The target is an NAD(P)-binding domain-containing protein from Exiguobacterium, possibly a single domain of it. The site spans a strand, a neighbouring helix and the loop after that helix. The binder is a nanobody, numbered sequentially along its chain. All structures and effects on binding are computed estimates, not measurements.

Target sequence: MRLLERLLEDGHDVRLLSRREVEPRDRLMVIIGDATDADAIAETVKSADVVMSALGTDKQDVLSRFTPLIISTMQAAGITRILTVGTAGILQAHDSDHYRFETRESKRSMTTAAEDHARAYELLDASPLDYTIVCPTQLIEDASVGNIVITADVLGTQNSGPISRDDVAELVIQAWENNSYRRHRVGITTES

Starting nanobody: QVQLQESGGGSVQPGGSLTLSCAASGYNRLINMTGWFRQAPGKENEGVAAIGPSDQPATYADSVKGRFTISRDNAKDTVYLRMNSLKPEDTAIYYCASGYAYNYEAQGIVYWGQGTQVTVSS

Modelled complex:
């Protein structure tokens, strides 16, 4: 919702895929549908300049099912720029080509959600799309405390903390407007 | 929108000193790093030094550590690169740059200055 509000405040026309009804707003078209419904996806991306997705994992495979559909739909429509929100777990570990969630940098013992995000990244990276995957640490509603650390492909600090949803949304918008981090994951976190 | 304007380039003999200036304004919460990059003839761009908007430690390329100092004067919206003990291999066009991270990571650079020439020769 933070991303949607920012886009509308900036005067953009937005087509939103949602399972639920959304309060009517000027410049907003809502397509009611599921993220795995190819027809709903095609209607959502119709005539778009950019695709943005904050779709979360169902801790199984929803991203793995959505991602091939969005890739094929964008290619058919001639749309190349996509920005998504992932998770810090799919950033590259500092000492290897492994994902953070596969190493002791991550304290998780269960990895199903991170694996769905990783498969989505792998699909995007294998495609010709100009993707950017913003990969935050724990999201919070309140303002971020401390310095914001943004780094390509890795998490830029070992003393990471939570990051506000507003700062993540702002990075998505800035990366789009400045055409930054094309074909990169990008870590965003706080450092105390 | 970040605005960058370099000055202070010129010619010096080996062992000499120069200070480059970058008037830098229009930062925002995420685009607030200022750094210096350089490009020698026939070489790729390389990061030299970077500084953030607060009291975060400056970062330096290994080749310039101990010789170059980056600093910020917030009252003047200006970032300085003081270059001491200059060597012929420091000869390059020096660019002020701004981006997301306070290091000199090229993927995070959004804005570039026009460049200022530094020449070190006997």
């Amino acid at each position: 919702m933070r991303l949607l509000e920012r886009l509308l405040e900036d005067g953009h026309d937005v087509r939103l895929l949602s399972r639920r009804e959304v309060e009517p707003r000027d410049r907003l078209m809502v397509i009611i549908g599921d993220a795995t419904d190819a027809d709903a996806i095609a209607e959502t991306v119709k005539s778009a300049d950019v695709v943005m997705s904050a779709l979360g994992t169902d801790k199984q495979d929803v991203l793995s099912r959505f991602t091939p559909l969005i890739i094929s739909t964008m290619q058919a429509a001639g749309i190349t720029r996509i920005l998504t929100v992932g998770t810090a777990g799919i950033l590259q570990a500092h000492d290897s080509d492994h994902y953070r969630f596969e190493t002791r940098e991550s304290k998780r013992s269960m990895t199903t959600a991170a694996e769905d995000h990783a498969r989505a990244y792998e699909l995007l990276d294998a495609s010709p799309l100009d993707y950017t995957i913003v990969c935050p640490t724990q999201l919070i509603e309140d303002a971020s405390v401390g310095n914001i650390v943004i780094t390509a492909d890795v998490l830029g600090t070992q003393n990471s903390g939570p990051i506000s949803r507003d700062d993540v949304a702002e990075l998505v918008i800035q990366a789009w407007e400045n055409n930054s981090y094309r074909r990169h994951r990008v870590g965003i976190t706080t450092e105390s | 929108q970040v605005q960058l304007q370099e000055s202070g380039g010129g010619s010096v003999q080996p062992g000499g000193s120069l200070t480059l200036s970058c008037a830098a304004s229009g930062y925002n919460r995420l685009i607030n790093m200022t750094g210096w990059f350089r490009q020698a003839p026939g070489k790729e761009n390389e990061g030299v030094a970077a500084i953030g908007p607060s009291d975060q430690p400056a970062t330096y390329a290994d080749s310039v550590k101990g010789r170059f100092t980056i600093s910020r004067d917030n009252a003047k919206d200006t970032v300085y690169l003081r270059m001491n003990s200059l060597k012929p291999e420091d000869t390059a066009i020096y660019y002020c740059a701004s981006g997301y991270a306070y290091n000199y990571e090229a993927q995070g650079i959004v804005y570039w200055g026009q460049g200022t020439q530094v020449t070190v020769s006997s």

At the start, the binder's CDR1 places Leu30 against target Ile148, Ile150, Glu170 and Leu171, while Arg29 forms a salt bridge with target Asp167. In CDR3, Tyr100 lies against target Ile150, Leu171 and Tyr181 and hydrogen-bonds to Gln174, Asn178 and Ser180. Substitutions are always in the binder, and each trial builds on the running best.

## Trial 1

Changing serine 54 to asparagine, alanine 101 to valine and valine 110 to aspartate gives much poorer predicted binding. Ser54 in CDR2 and Ala101 in CDR3 only graze the target, whereas Val110 in CDR3 rests on target Asn178. The variant has no reliable pose, but a charge replacing that nonpolar contact may be costly.

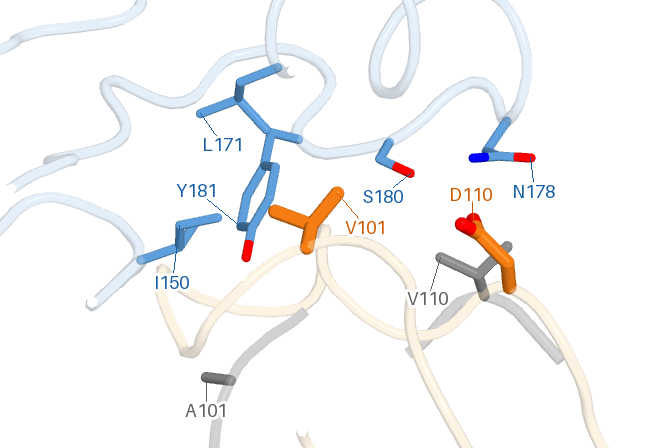
Valine 110 to aspartate and alanine 101 to valine, overlaid on the earlier pose near target Ile150 and Asn178, with old side chains gray, new ones orange and target residues blue. Dashes in these pictures mark polar contacts in a single prediction; the text follows the consensus of the predictions, so the two can differ.

## Trial 2

Applied to the running best, asparagine 32 to glutamine, serine 54 to asparagine and tyrosine 100 to leucine are predicted to disfavor binding. Asn32 in CDR1 has no stable contact to lose, but leucine cannot make Tyr100's side-chain hydrogen bonds. Whether anything compensates is unclear, because the variant's placement is uncertain.

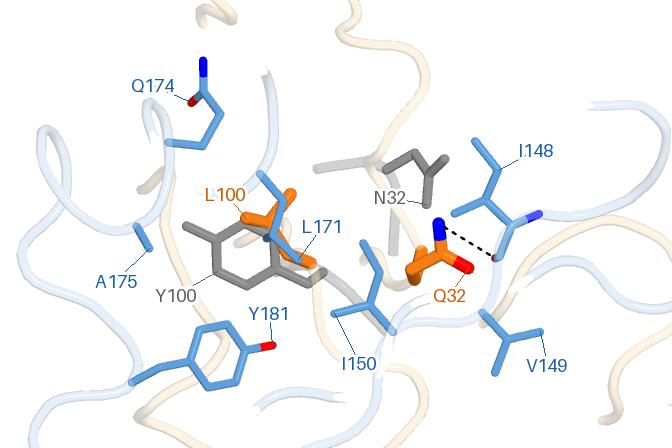
Tyrosine 100 to leucine and asparagine 32 to glutamine, with target Ile150, Leu171 and Tyr181.

## Trial 3

The variant with asparagine 28 to serine, isoleucine 31 to serine and tyrosine 100 to asparagine shows a large loss of predicted affinity. Both CDR1 residues only brush target Gln174. No dependable pose emerges, though a small polar residue at 100 probably covers the hydrophobic patch poorly.

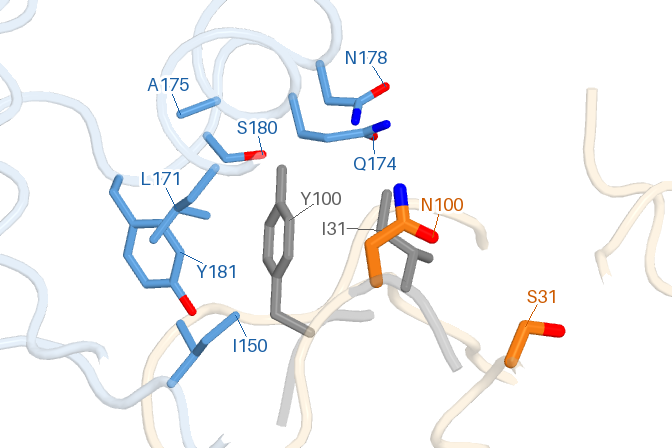
Tyrosine 100 to asparagine and isoleucine 31 to serine, overlaid on the earlier pose near target Leu171, Gln174 and Asn178.

## Trial 4

Leucine 30 to phenylalanine, methionine 33 to tyrosine and tyrosine 100 to phenylalanine likely make a far looser binder. Met33 in CDR1 has no lasting target contact. A ring may crowd the space Leu30 fills, and Phe100 lacks tyrosine's hydroxyl, but the new contacts are unresolved.

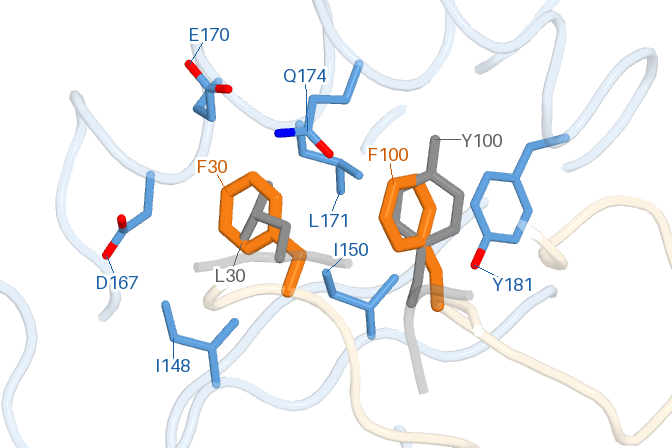
Tyrosine 100 and leucine 30 each changed to phenylalanine, with target Ile148, Ile150 and Leu171.

## Trial 5

For glutamine 56 to glutamate, alanine 101 to valine and glutamate 105 to methionine, the prediction is much poorer binding. Gln56 in CDR2 lies against target Asn147, and Glu105 in CDR3 skims Thr151 and Ala152. These modest contacts do not explain the loss, and the variant is not reliably placed.

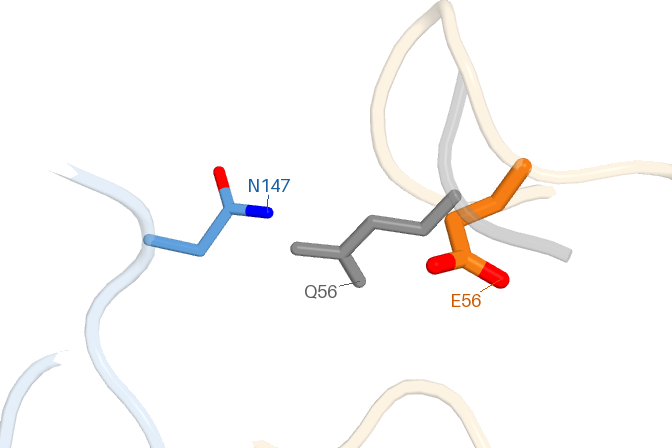
Glutamine 56 to glutamate, with target Asn147.

## Trial 6

Serine 54 to asparagine, tyrosine 102 to alanine and asparagine 103 to glutamine are together predicted to favor binding. In CDR3, Tyr102 makes no steady contact, whereas Ala102 sits against target Val149, perhaps because a small side chain lets the loop approach the strand. Neither Asn54 nor Gln103 holds a contact. All three carry forward, with their individual effects unknown.

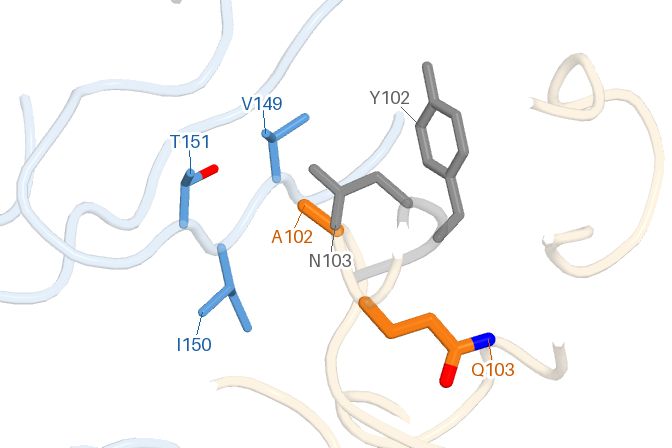
Asparagine 103 to glutamine and tyrosine 102 to alanine, with the old binder overlaid on the new pose near target Val149, Ile150 and Thr151.

## Trial 7

With leucine 30 to isoleucine, tyrosine 100 to glycine and alanine 101 to valine, predicted affinity falls sharply. Glycine removes the side chain covering target Ile150, Leu171 and Tyr181, and isoleucine reshapes the other main hydrophobic contact. Either could contribute, but no trustworthy pose is available.

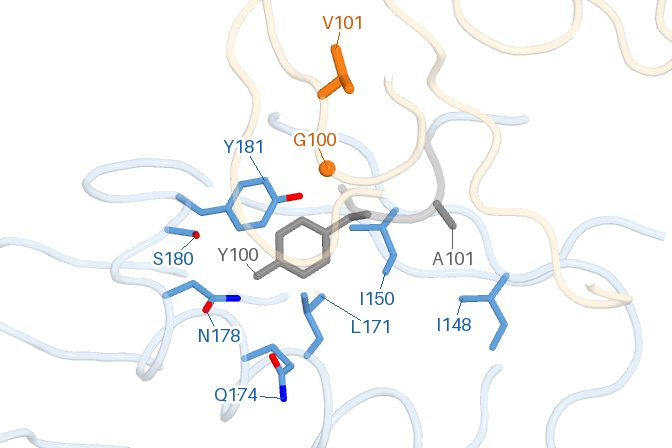
Tyrosine 100 to glycine and alanine 101 to valine, with target Ile150, Leu171 and Tyr181.

## Trial 8

Asparagine 32 to glutamine, glutamate 105 to arginine and valine 110 to aspartate likely make the binder much looser. In the running best, Glu105 lies against target Thr151 and Ala152 and hydrogen-bonds to the Ala152 backbone. Arginine may not preserve that bond, although the variant's contacts are undetermined.

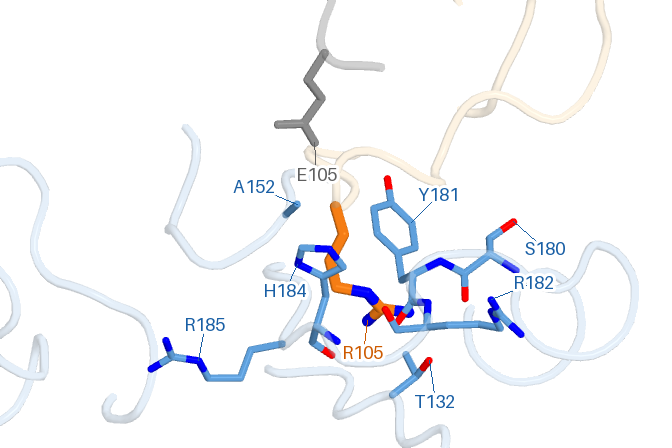
Glutamate 105 to arginine, overlaid on the earlier pose near target Ala152, Arg182 and His184.

## Trial 9

The result for asparagine 32 to glutamine with valine 110 to aspartate is much poorer predicted binding. The pose is again unreliable, so the previous loss does not require Arg105. Of the two replaced residues, only Val110 holds a target contact, with Asn178, which makes the aspartate the likelier cause.

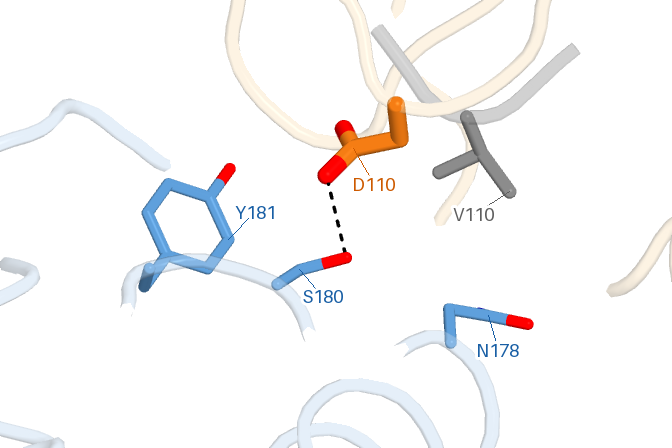
Valine 110 to aspartate, with target Asn178, Ser180 and Tyr181.

## Trial 10

Applied to the running best, leucine 30 to isoleucine, tyrosine 100 to glutamate and glutamine 107 to asparagine strongly disfavor binding in the model. Gln107 in CDR3 meets target Ala152 and Tyr181, which a shorter residue may not reach. Glu100 would bring charge to a hydrophobic patch, though its placement is uncertain.

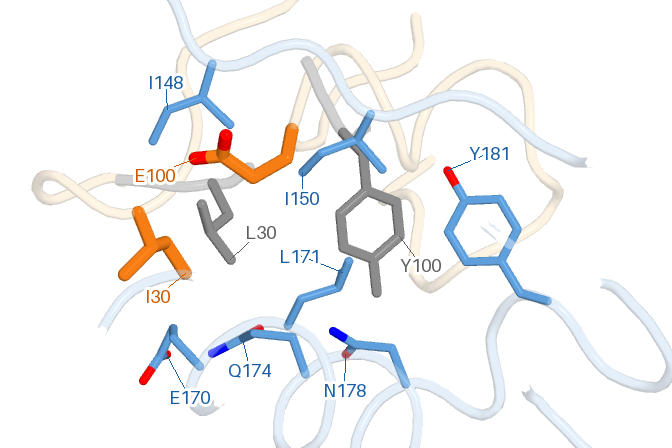
Tyrosine 100 to glutamate and leucine 30 to isoleucine, overlaid on the earlier pose near target Ile150, Glu170 and Leu171.

## Trial 11

The variant carrying arginine 29 to tyrosine, alanine 101 to valine and alanine 102 to tyrosine loses much of its predicted affinity. Tyrosine cannot replace Arg29's salt bridge to target Asp167, and bulk returns where Ala102 meets target Val149. Both are plausible costs, with no firm pose to distinguish them.

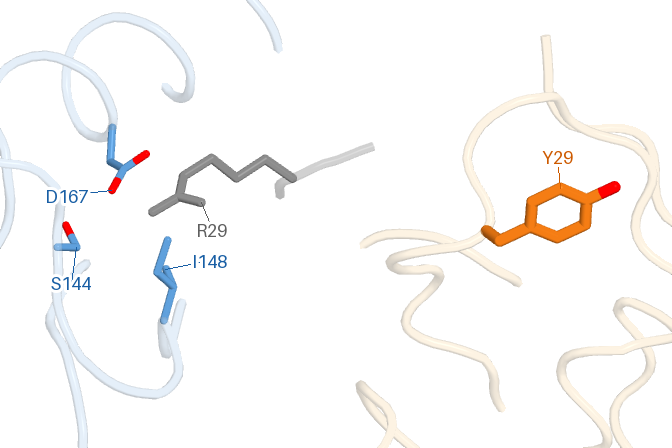
Arginine 29 to tyrosine, overlaid on the earlier pose near target Ile148 and Asp167.

## Trial 12

Tyrosine 100 to aspartate and alanine 101 to valine likely make a far looser binder. No convincing pose results. Like glutamate, aspartate at 100 probably pays a penalty for shedding water beside target Ile150 and Leu171.

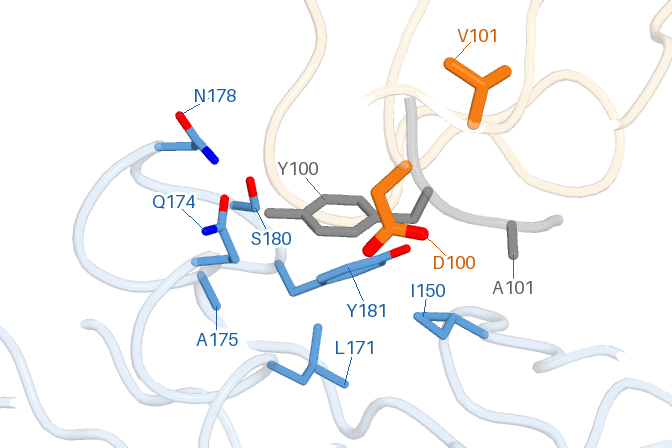
Tyrosine 100 to aspartate and alanine 101 to valine, overlaid on the earlier pose near target Ile150, Leu171 and Tyr181.

## Trial 13

For alanine 101 to valine with valine 110 to aspartate, the computed outcome is much poorer binding. Ala101 only grazes target Ile148 and Ile150, and the variant cannot be placed with confidence. Asp110 has now failed with different partners, suggesting that negative charge is unwelcome beside target Asn178.

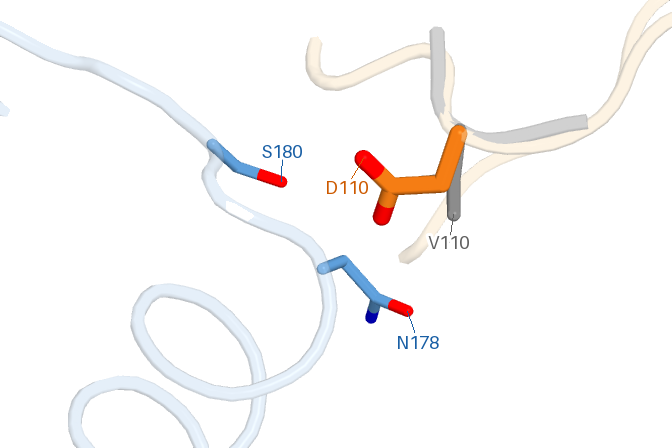
Valine 110 to aspartate, overlaid on the earlier pose near target Asn178 and Ser180.

## Trial 14

Applied to the running best, asparagine 32 to glutamine, tyrosine 100 to leucine and glycine 108 to leucine are predicted to favor binding. Unlike Asn32, the longer Gln32 reaches the target strand, hydrogen-bonding to the backbone of Ile148 and Ile150 and lying against Val149 and Ile150. Leu100 gives up tyrosine's broad contacts but rests on target Tyr181 and bonds to it through its own backbone. Leu108 in CDR3 also presses against Tyr181, which glycine scarcely reached.

Elsewhere, binder Asn28 gains a hydrogen bond to target Gln174 and binder Ala101 a backbone bond to Tyr181, while binder Gln107 loses that tyrosine. Binder Arg29 trades contact with target Ile148 for Glu170. Gln32 and Leu100 fared worse in trial 2, so their value may depend on Leu108 or on Ala102 and Gln103. All three substitutions carry forward.

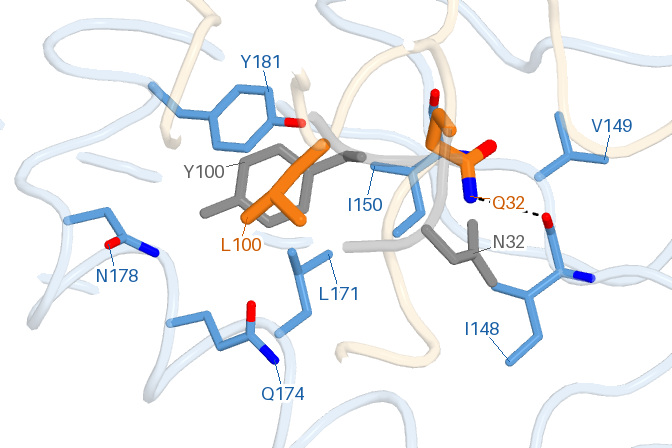
Tyrosine 100 to leucine and asparagine 32 to glutamine, with target Ile148, Val149, Ile150 and Tyr181.

## Trial 15

Arginine 29 to histidine, leucine 30 to methionine and glutamine 103 to isoleucine bring a large loss of predicted affinity. Mostly neutral histidine is a poor substitute in the salt bridge to target Asp167, and methionine alters Leu30's fit. Gln103 by now hydrogen-bonds to the target's Ala152 backbone, which an isoleucine side chain cannot do. The pose is too uncertain to apportion the loss.

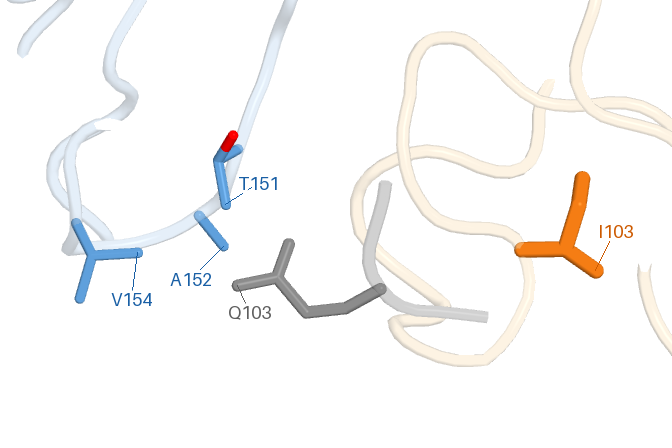
Glutamine 103 to isoleucine, with target Thr151, Ala152 and Val154.

## Trial 16

Alanine 101 to valine and isoleucine 109 to phenylalanine likely make a far tighter binder. Ala101 contacts only target Tyr181, whereas Val101 nestles against Ile150, Thr151 and Tyr181, though without alanine's backbone hydrogen bond. Position 109 in CDR3 makes no steady contact before or after, so any effect is presumably indirect. Binder Leu108 gains a backbone bond to target Tyr181, Val110 gains contact with it, and Tyr111 bonds to target Gln174.

Every earlier variant with Val101 fared far worse, so it may need the remodelled loop or Phe109, or may have been masked by harmful partners. Both substitutions are kept.

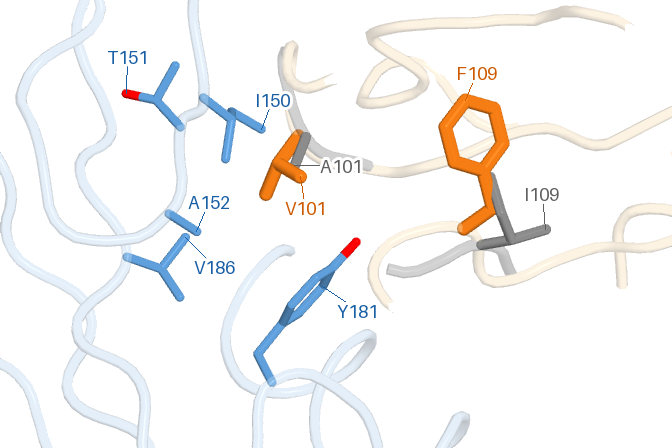
Alanine 101 to valine and isoleucine 109 to phenylalanine, with target Ile150, Thr151 and Tyr181.

## What the predictions favor

The design from trial 16 is the best overall, with a confidently modelled interface and far better predicted binding than the start.

Final nanobody: QVQLQESGGGSVQPGGSLTLSCAASGYNRLIQMTGWFRQAPGKENEGVAAIGPNDQPATYADSVKGRFTISRDNAKDTVYLRMNSLKPEDTAIYYCASGLVAQYEAQLFVYWGQGTQVTVSS

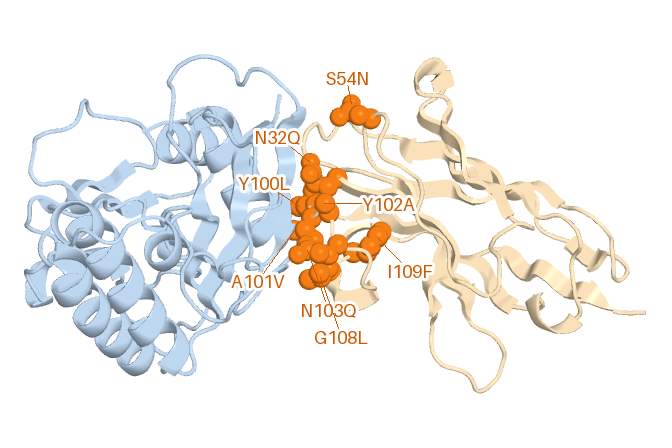
The final complex, with the target pale blue, the binder pale orange and side chains that differ from the start as orange spheres.

The predictions favor aliphatic side chains on the target's hydrophobic surface: binder Leu30 against Ile148, Ile150 and Leu171, and binder Leu100, Val101, Leu108 and Val110 around Tyr181. Along the target strand, they favor glutamines at binder positions 32 and 103, which reach exposed backbone groups, and a small Ala102, whose backbone bonds to that of Ile150. At the edges, binder Arg29 pairs with target Asp167 despite the nearby like charge of target Arg6, binder Asn28 and Tyr111 bond to target Gln174, and binder Asn54 bonds to target Asn147.

The changes to avoid are acidic residues at binder positions 100 and 110, glycine or asparagine at 100, and replacement of Arg29 or Leu30. No substitution is tested alone, so these preferences apply to combinations, and a residue that fails in one setting can suit another.